Reading a nanobody interface on a response regulator receiver protein

A methionine, long and greasy among small alanines, stands out on one helix of the target, a bacterial response regulator receiver protein. Beside that helix lies a strand, and the binder, a nanobody, reaches across both. All structures here are computed, and each change in binding reflects how a prediction model judges the variant's interface, with nothing measured.

Target sequence: MDNSQGKILIVEDELIIAKSLARQLEKFMYEVVGIVSTGEKALAKIESDPPDLVLMDIVIAGEMDGIETAQKIQERFQIPVIYLTAYSDEETLKRVQESGSYGYILKPYKQREVHAAIMMALSRDQTFIHPEETE

Starting nanobody: QVQLQESGGGLVQAGGSLRLSCAASGSTSGIIGMGWYRQAPGKQRELVAHSQNDGSTSYADSVKGRFTISRDNAKNTVYLQMNSLKPEDTAVYYCNAHVAITPTFAFAYWGQGTQVTVSS

A model of the two together, with the target as the first chain:
């Protein structure tokens, strides 16, 4: 899938939700490299088949929550993470913002918002594109 | 779209002070929080300080008591006053801003960073 819009890992423990999201991303020409339900599996998957971006639910299975997992992903691999979450309370959103992610989308969301978020995040990778324009 | 411009970095002796500035331009009315992060060579990027629109602030333990984040909302600018600087504070300092793009979608914009070097 070398001509895809990018390689996406989904971290979500509700399989029906994850499969529906994967199907929609594939319609936007993304390659979904995996769906995993725990932070540990996410880290292992990234080691074996690194994505360009991770979509992360905050509440996931296993010992780490999605915020802890995202911090490890960004620290170890410098891969952008965008949260997909049902939680909008102030403390959770504060933790999300402080985690150094590329943003979040509250459920329910439109698939075009997820696509837009991915496109915005991928255009701001480590090699920042700044139109240093002459006027 | 939001663009972030950091300034105020430089070389300073241990024990000295610097004040970093990060000015946001563009569609700034949607900013819901701004913060500072740093990355030293060979290390992972870490939070330094964050300021929410409600006035709440957060600091990394390693900088509490020495660094102060503040905002000038009229200028959409966040500042980091860094006092009692140590060689281990040497890093590239990055500003970010979280912006509400829609009622359900917030995106984080990042600046290019400014180098801070603290000599012993």
């Amino acid at each position: 899938m070398d001509n895809s819009q990018g390689k996406i890992l989904i971290v979500e423990d509700e399989l029906i939700i994850a499969k529906s999201l994967a199907r929609q991303l594939e319609k936007f020409m993304y390659e979904v490299v995996g769906i995993v339900s725990t932070g540990e599996k996410a880290l292992a998957k990234i080691e074996s088949d690194p994505p360009d971006l991770v979509l992360m639910d905050i509440v996931i299975a296993g010992e780490m929550d999605g915020i802890e997992t995202a911090q490890k992903i960004q620290e170890r691999f410098q891969i952008p993470v965008i949260y997909l979450t049902a939680y909008s309370d102030e403390e959770t959103l504060k933790r999300v913002q402080e985690s150094g992610s590329y943003g979040y989308i509250l459920k329910p969301y439109k698939q075009r918002e997820v696509h837009a978020a991915i496109m915005m995040a991928l255009s701001r990778d480590q090699t920042f594109i700044h139109p240093e324009e002459t006027e | 779209q939001v663009q972030l411009q950091e300034s105020g970095g430089g070389l300073v002796q241990a024990g000295g002070s610097l004040r970093l500035s990060c000015a946001a331009s563009g569609s700034t009315s949607g900013i819901i929080g701004m913060g500072w992060y740093r990355q030293a060579p060979g290390k992972q990027r870490e939070l330094v300080a964050h300021s929410q629109n409600d006035g709440s602030t957060s600091y990394a333990d390693s900088v509490k008591g020495r660094f102060t984040i503040s905002r000038d909302n009229a200028k959409n600018t966040v500042y980091l006053q860094m006092n009692s600087l140590k060689p281990e504070d040497t890093a590239v300092y990055y500003c970010n801003a979280h912006v509400a793009i829609t009622p359900t979608f917030a995106f984080a914009y990042w600046g290019q960073g400014t180098q801070v070097t603290v000599s012993s």

Residues are numbered sequentially along each chain, not by an antibody scheme. The methionine is the target's Met120, touched by Phe105 and Phe107 of the binder's CDR3 loop. That loop also lines up like an extra strand, with backbone hydrogen bonds from binder positions 104, 106 and 108 to the target's Leu106, Tyr104 and Tyr102, respectively. Each round makes substitutions in the current lead, initially the starting nanobody, and is compared with it.

Do Gly33→Ser, Asn96→Ser and Thr104→Ser reduce binding to the target? No, they increase predicted binding. The binder's Ser104 keeps threonine's hydrogen bonds to the target's Leu106 backbone and Glu113 but, lacking the methyl group, no longer rests against Leu106. Binder position 33 still only grazes the target's Gln97, and position 96 has no lasting contact. Elsewhere the binder's His98, Ile101 and Phe105 gain contact with the target's Tyr104, Met120 and Ala116, respectively, while its Ile32 and Gln44 each lose an interaction. The loop may be settling more closely, though no single substitution can take the credit. This variant becomes the current lead.

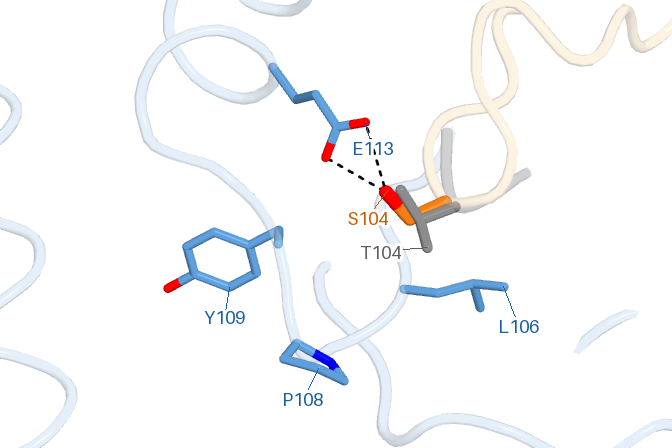
The binder's Thr104→Ser is shown with the old side chain in gray, the new one in orange, and the target's Leu106, Pro108, Tyr109 and Glu113 in blue. Throughout, dashed lines are the polar contacts of just the one model drawn; only those that persist from model to model count as bonds in the text.

How would you rate Ser56→Asp, Thr102→Val, Phe105→Tyr and Ala106→Gly: helpful, harmful or neutral? Very harmful, by prediction. The model cannot place this variant reliably, so only the old contacts offer clues. Valine lacks the hydroxyl that the binder's Thr102 offers the target's Glu113. Tyrosine brings a polar group to where the binder's Phe105 meets the target's nonpolar Ile105, Ala116, Ala117 and Met120, and glycine could make the paired backbone floppier. The binder's Ser56 has no regular partner to lose. All four are dropped.

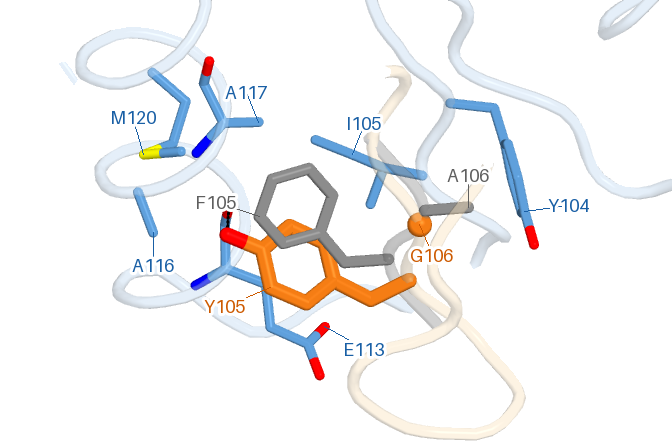
The binder's Phe105→Tyr and Ala106→Gly appear with the target's Tyr104, Ile105, Ala116, Ala117 and Met120.

Would you expect Pro103→Ile, Ser104→Tyr and Phe107→Ile to loosen the binder's hold? Yes, the predicted hold loosens greatly, and no dependable bound structure emerges. In the current lead, Phe107 spreads its ring across the target's Tyr102, Met120, Ala121 and Arg124, a surface that a shorter, branched isoleucine probably covers poorly. The binder's Pro103 only skims the target's Leu106 but may shape the loop, and tyrosine may not reproduce serine's bond to the target's Glu113. The lead stands.

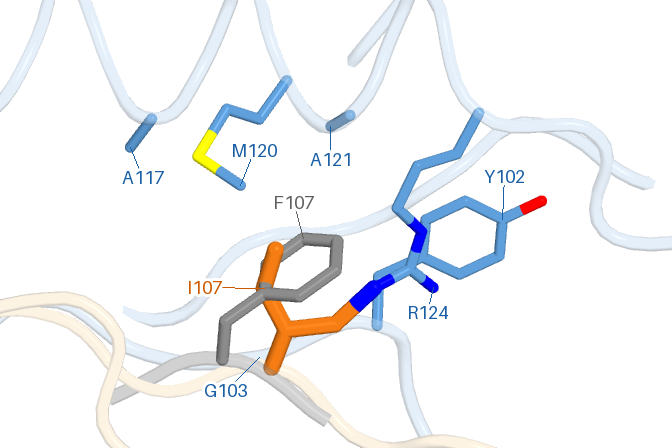
The binder's Phe107→Ile is seen with the target's Tyr102, Met120, Ala121 and Arg124.

Do Ile32→Thr, Thr102→Ile and Ser104→Asn weaken binding? Yes, predicted binding falls sharply. The binder's Ile102 leans on the target's Glu113 but cannot hydrogen bond to it. Asn104 of the binder keeps its backbone bond to the target's Leu106 and adds contact there, yet also lets go of Glu113. Leaving that carboxylate beside a hydrocarbon without its hydroxyl partners is a plausible cost. Binder position 32 stays marginal, and Phe105 slips off the target's Ala116. Nothing carries forward.

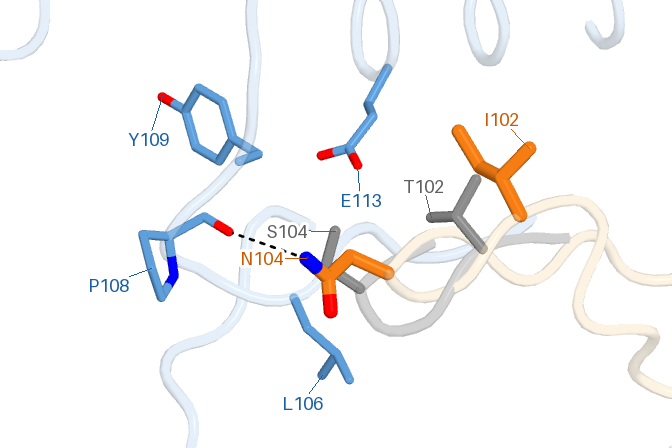
The binder's Ser104→Asn and Thr102→Ile are drawn with the target's Leu106, Pro108, Tyr109 and Glu113.

Do Ile32→Leu, Ser56→Thr and Tyr109→Arg help, hurt or make no difference? They hurt predicted binding badly. The binder's Tyr109 brushes the target's Met120 and Arg124, whereas arginine finds no lasting partner. Its Leu32 and Thr56 make only glancing contact with the target's Tyr104 and Lys94, respectively. Such small contact changes do not explain so large a fall. The current lead is retained.

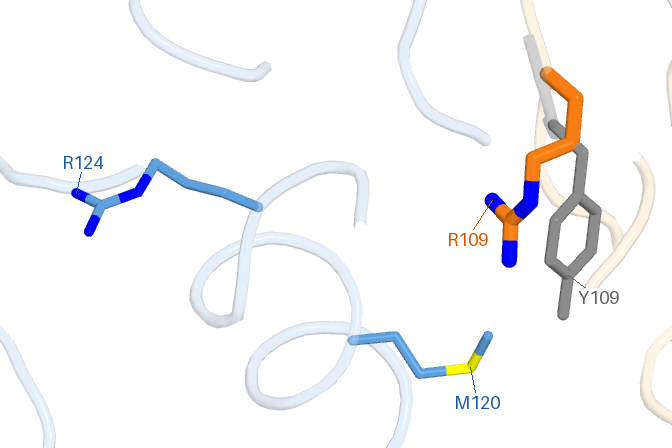
The binder's Tyr109→Arg is shown near the target's Met120 and Arg124.

Should Thr102→Lys, Ser104→Tyr and Ala108→Ser loosen the binder's grip? Yes, the modelled grip is far weaker, and the binder's position becomes uncertain. Lysine might seem a natural match for the target's Glu113, but it is much longer than the threonine that bonds there. The neighboring tyrosine replaces that glutamate's other hydroxyl partner, and serine adds polarity where the binder's Ala108 lies against the target's Tyr102. Any of these could contribute, and none is kept.

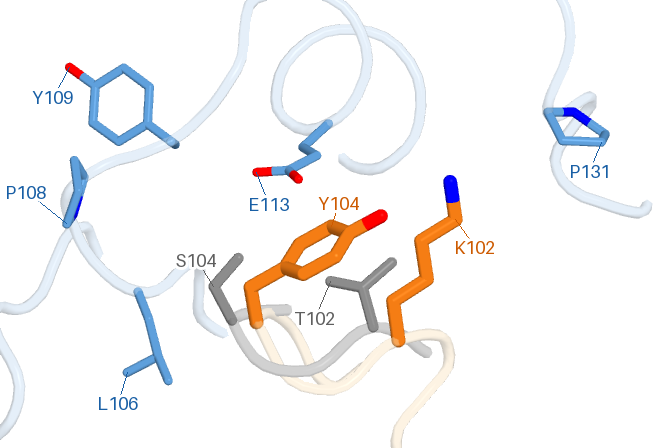
The binder's Ser104→Tyr and Thr102→Lys appear with the target's Leu106, Pro108, Tyr109 and Glu113.

Do Gln52→Ser and Ser104→Arg reduce binding? No, predicted binding holds about level. The binder's Ser52 loses glutamine's hydrogen bond to the target's Gln97. Its Arg104 gives up the bond to the target's Glu113 but keeps the backbone pairing, lies along the target's Leu106 and Pro108, and hydrogen bonds to the backbone of Lys107 and Pro108. Gains and losses may cancel, and this position can evidently hold a long, flexible side chain. Without a clear gain, the lead is unchanged.

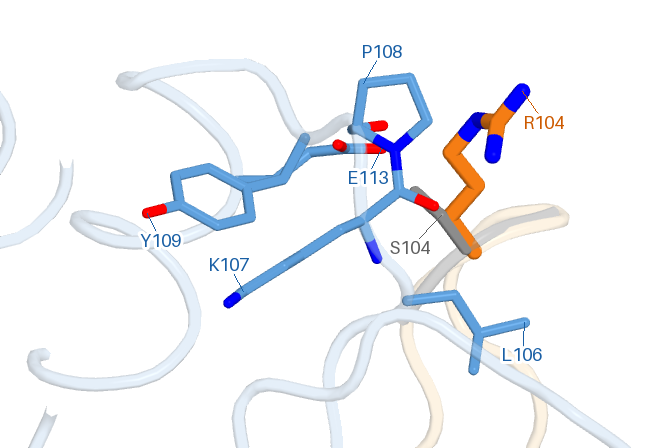
The binder's Ser104→Arg is seen with the target's Leu106, Lys107, Pro108 and Glu113.

What is your rating of Gln52→Thr with Ala106→Leu: helpful, harmful or neutral? Harmful, with a large predicted loss and no trustworthy model of the complex. Threonine may be too short to reach the target's Gln97, although the previous round tolerates losing that bond. Suspicion therefore leans toward leucine, whose forked side chain may sit awkwardly where the binder's Ala106 meets the target's Tyr104. Both are discarded.

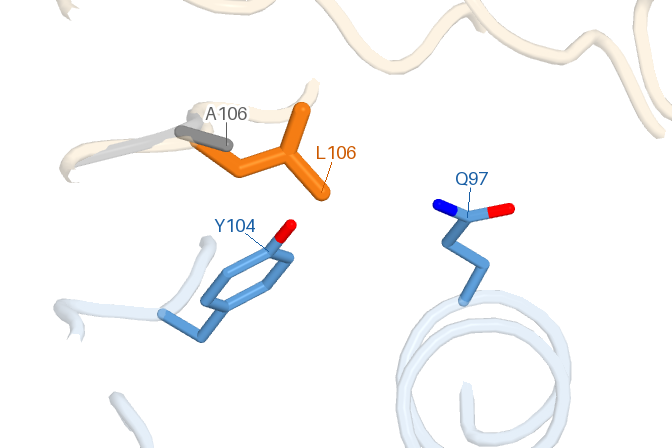
The binder's Ala106→Leu is drawn with the target's Gln97 and Tyr104.

Would you expect Ser96→Asn, Ala100→Arg, Thr102→Ser and Ala106→Tyr to loosen the hold? No, they are predicted to tighten it. The binder's Tyr106 preserves alanine's backbone bond and contact with the target's Tyr104 and extends to the target's Leu106, suggesting that a flat ring suits this surface. The binder's Ser102 retains the hydrogen bond to the target's Glu113 and nestles against it, while its Ser104 gains contact with the target's Pro108 backbone and Tyr109. The restored Asn96 only grazes the target's Gln97, and Arg100 has no regular partner. Credit belongs to the group, and all four enter the current lead.

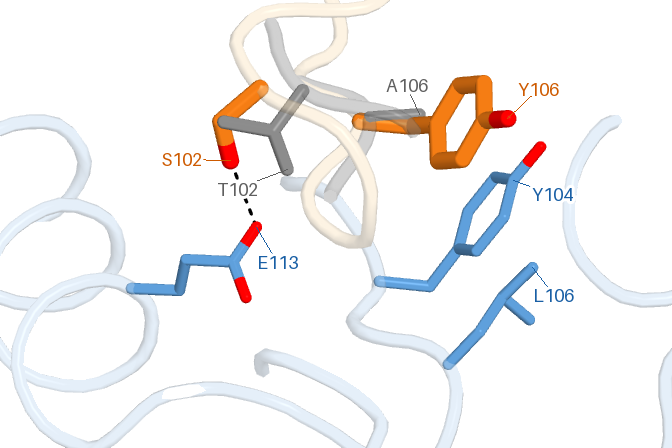
The binder's Ala106→Tyr and Thr102→Ser are shown with the target's Tyr104, Leu106 and Glu113.

Do Ile32→Met and Phe107→Leu lower binding? Yes, the computed drop is steep. The binder's Leu107 touches the target's Tyr102 and Arg124 but loses phenylalanine's contact with Met120 and Ala121, and the binder's Phe105 leaves the target's Ala116. Leucine, though hydrophobic, seems unable to stand in for the ring. The binder's Met32 also loses isoleucine's faint contacts and may share the blame. Neither is adopted.

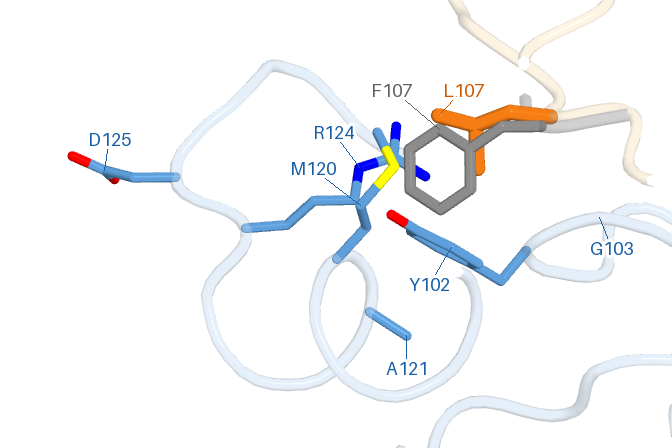
The binder's Phe107→Leu appears with the target's Tyr102, Met120, Ala121 and Arg124.

Are Met34→Arg and Asp54→Arg helpful, harmful or neutral? Helpful, according to the prediction. The binder's Asp54 sits near the target's Glu90, like charge against like, and arginine removes that pairing without forming a steady contact. Binder position 34 stays clear of the target before and after, and the binder's Gln44 loses a hydrogen bond to the target's Glu75. Relief of repulsion is a reasonable inference, though the two substitutions are not separated. Both join the current lead.

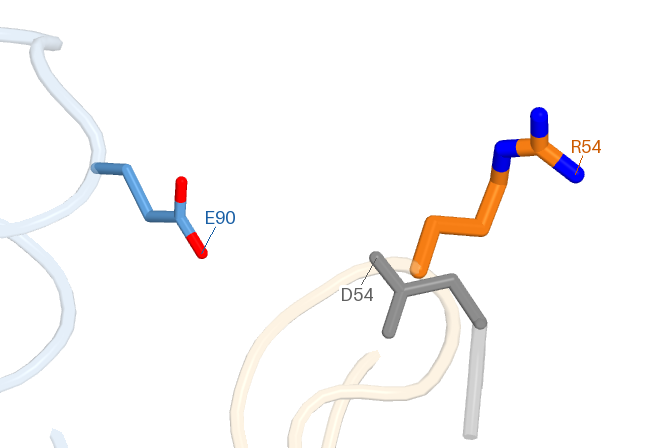
The binder's Asp54→Arg is seen beside the target's Glu90.

Are Ile101→Thr, Tyr106→Ser and Phe107→Tyr likely to loosen the hold? Yes, it loosens greatly in the model. The binder's Ser106 keeps the backbone pairing and adds a hydrogen bond to the target's Tyr104, but no longer reaches the target's Leu106. The binder's Tyr107 bonds to the target's Met120 backbone while losing contact with Arg124, and its Thr101 still touches Met120 with a more polar side chain. The new hydrogen bonds apparently do not repay the lost nonpolar cover. The lead stays as it is.

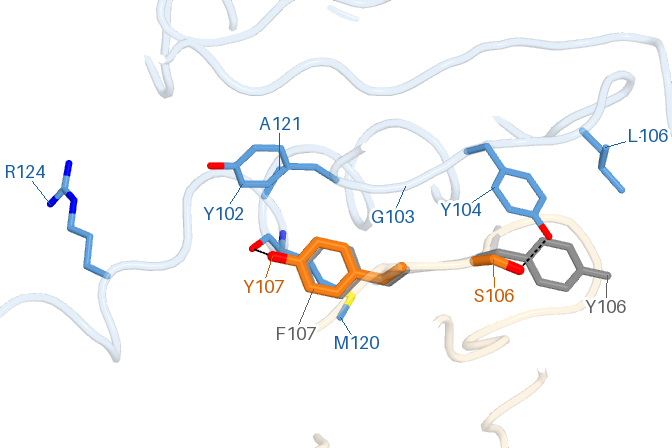
The binder's Phe107→Tyr and Tyr106→Ser are drawn with the target's Tyr102, Tyr104, Leu106, Met120 and Arg124.

Do Gln52→Pro and Tyr106→Ala reduce binding? Yes, they reduce predicted binding. The binder's Ala106 still pairs with the target's Tyr104 but falls short of the target's Leu106, and proline forfeits the hydrogen bond to the target's Gln97. The binder's Ser102 and Ser104 also lose some contact, although its Ser56 gains hydrogen bonds to the target's Lys94. This fits a useful role for the tyrosine ring, but proline could be responsible too. Both are set aside.

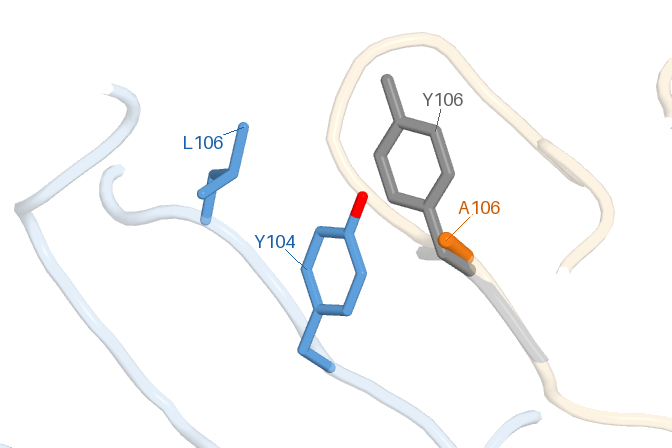
The binder's Tyr106→Ala is shown with the target's Tyr104 and Leu106.

How do you rate Ser102→Asp, Ser104→Trp and Phe107→Tyr: a help, a harm or neither? A large predicted harm. The binder's Asp102 replaces a hydrogen bond to the target's Glu113 with a like charge, the most obvious liability. Its Trp104 keeps the backbone pairing and leans on Glu113, but loses serine's links to the target's Pro108 and Tyr109. The binder's Tyr107 hydrogen bonds to the target's Met120 backbone and Gln126, yet again leaves Arg124. None carries forward.

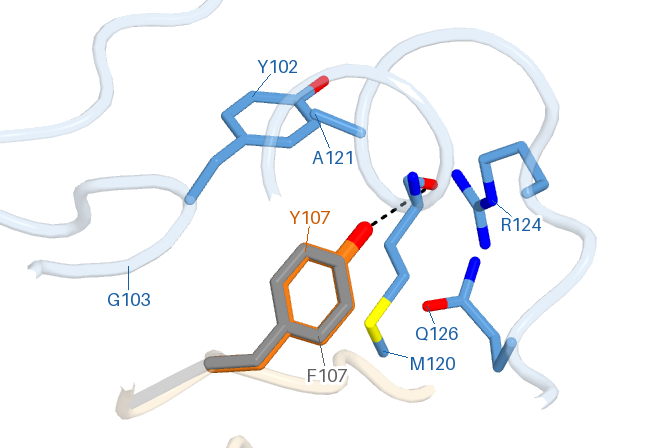
The binder's Phe107→Tyr appears with the target's Tyr102, Met120, Ala121, Arg124 and Gln126.

Would you expect Ser102→Gly and Tyr109→Asp to slacken the hold? Yes, the predicted hold is far looser. The binder's Asp109 forms a salt bridge with the target's Arg124, where tyrosine makes only light contact. Gly102, however, has no hydroxyl for the target's Glu113, and the binder's Phe105 loses contact with the target's Ile105. The salt bridge does not rescue the pair, perhaps because the loop is less well anchored. Neither substitution is kept.

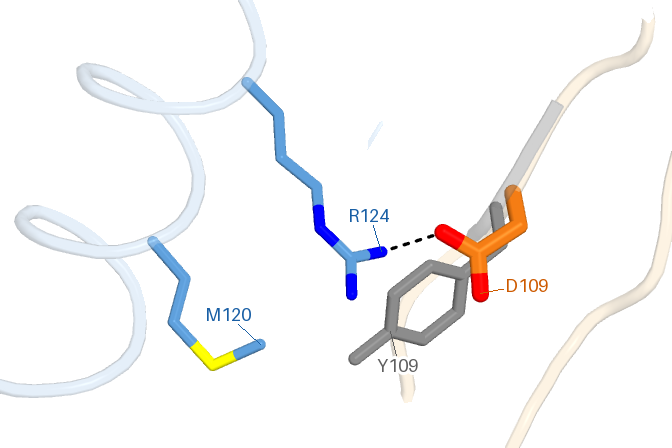
The binder's Tyr109→Asp is seen with the target's Met120 and Arg124.

The best design overall comes from the eleventh round and is predicted to bind far better than the start, with a confidently modelled interface. It carries Gly33→Ser, Met34→Arg, Asp54→Arg, Ala100→Arg, Thr102→Ser, Thr104→Ser and Ala106→Tyr, with position 96 back at asparagine.

Final nanobody: QVQLQESGGGLVQAGGSLRLSCAASGSTSGIISRGWYRQAPGKQRELVAHSQNRGSTSYADSVKGRFTISRDNAKNTVYLQMNSLKPEDTAVYYCNAHVRISPSFYFAYWGQGTQVTVSS

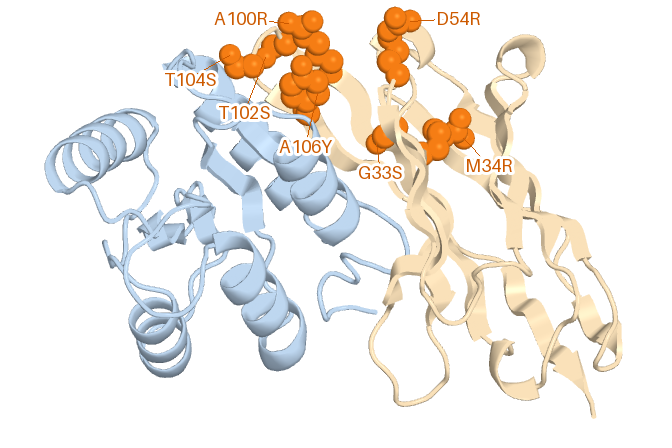
The whole final complex shows the target in pale blue, the binder in pale orange, and side chains that differ from the start as orange spheres.

For this target, the predictions favor a CDR3 that pairs with the exposed strand through binder positions 104, 106 and 108. They favor phenylalanines at 105 and 107 against the target's Met120 and neighboring alanines, tyrosine at 106 across the target's Tyr104 and Leu106, and a small hydroxyl side chain at 102 for the target's Glu113. Serine suits binder position 104, where arginine also appears tolerable. The binder's Tyr37, His50, Gln52 and Ser58 add support around the target's Gln97 and Glu98.

The predictions disfavor acidic side chains facing the target's Glu90 or Glu113, losing the hydroxyl at binder position 102, aromatic rings at 104, and replacing Phe107, even with tyrosine. Variants that replace the binder's Ile32 or Tyr109 also fare poorly, despite those residues' light contacts. Because every round combines substitutions, these preferences are inferences, firmest where the same pattern recurs.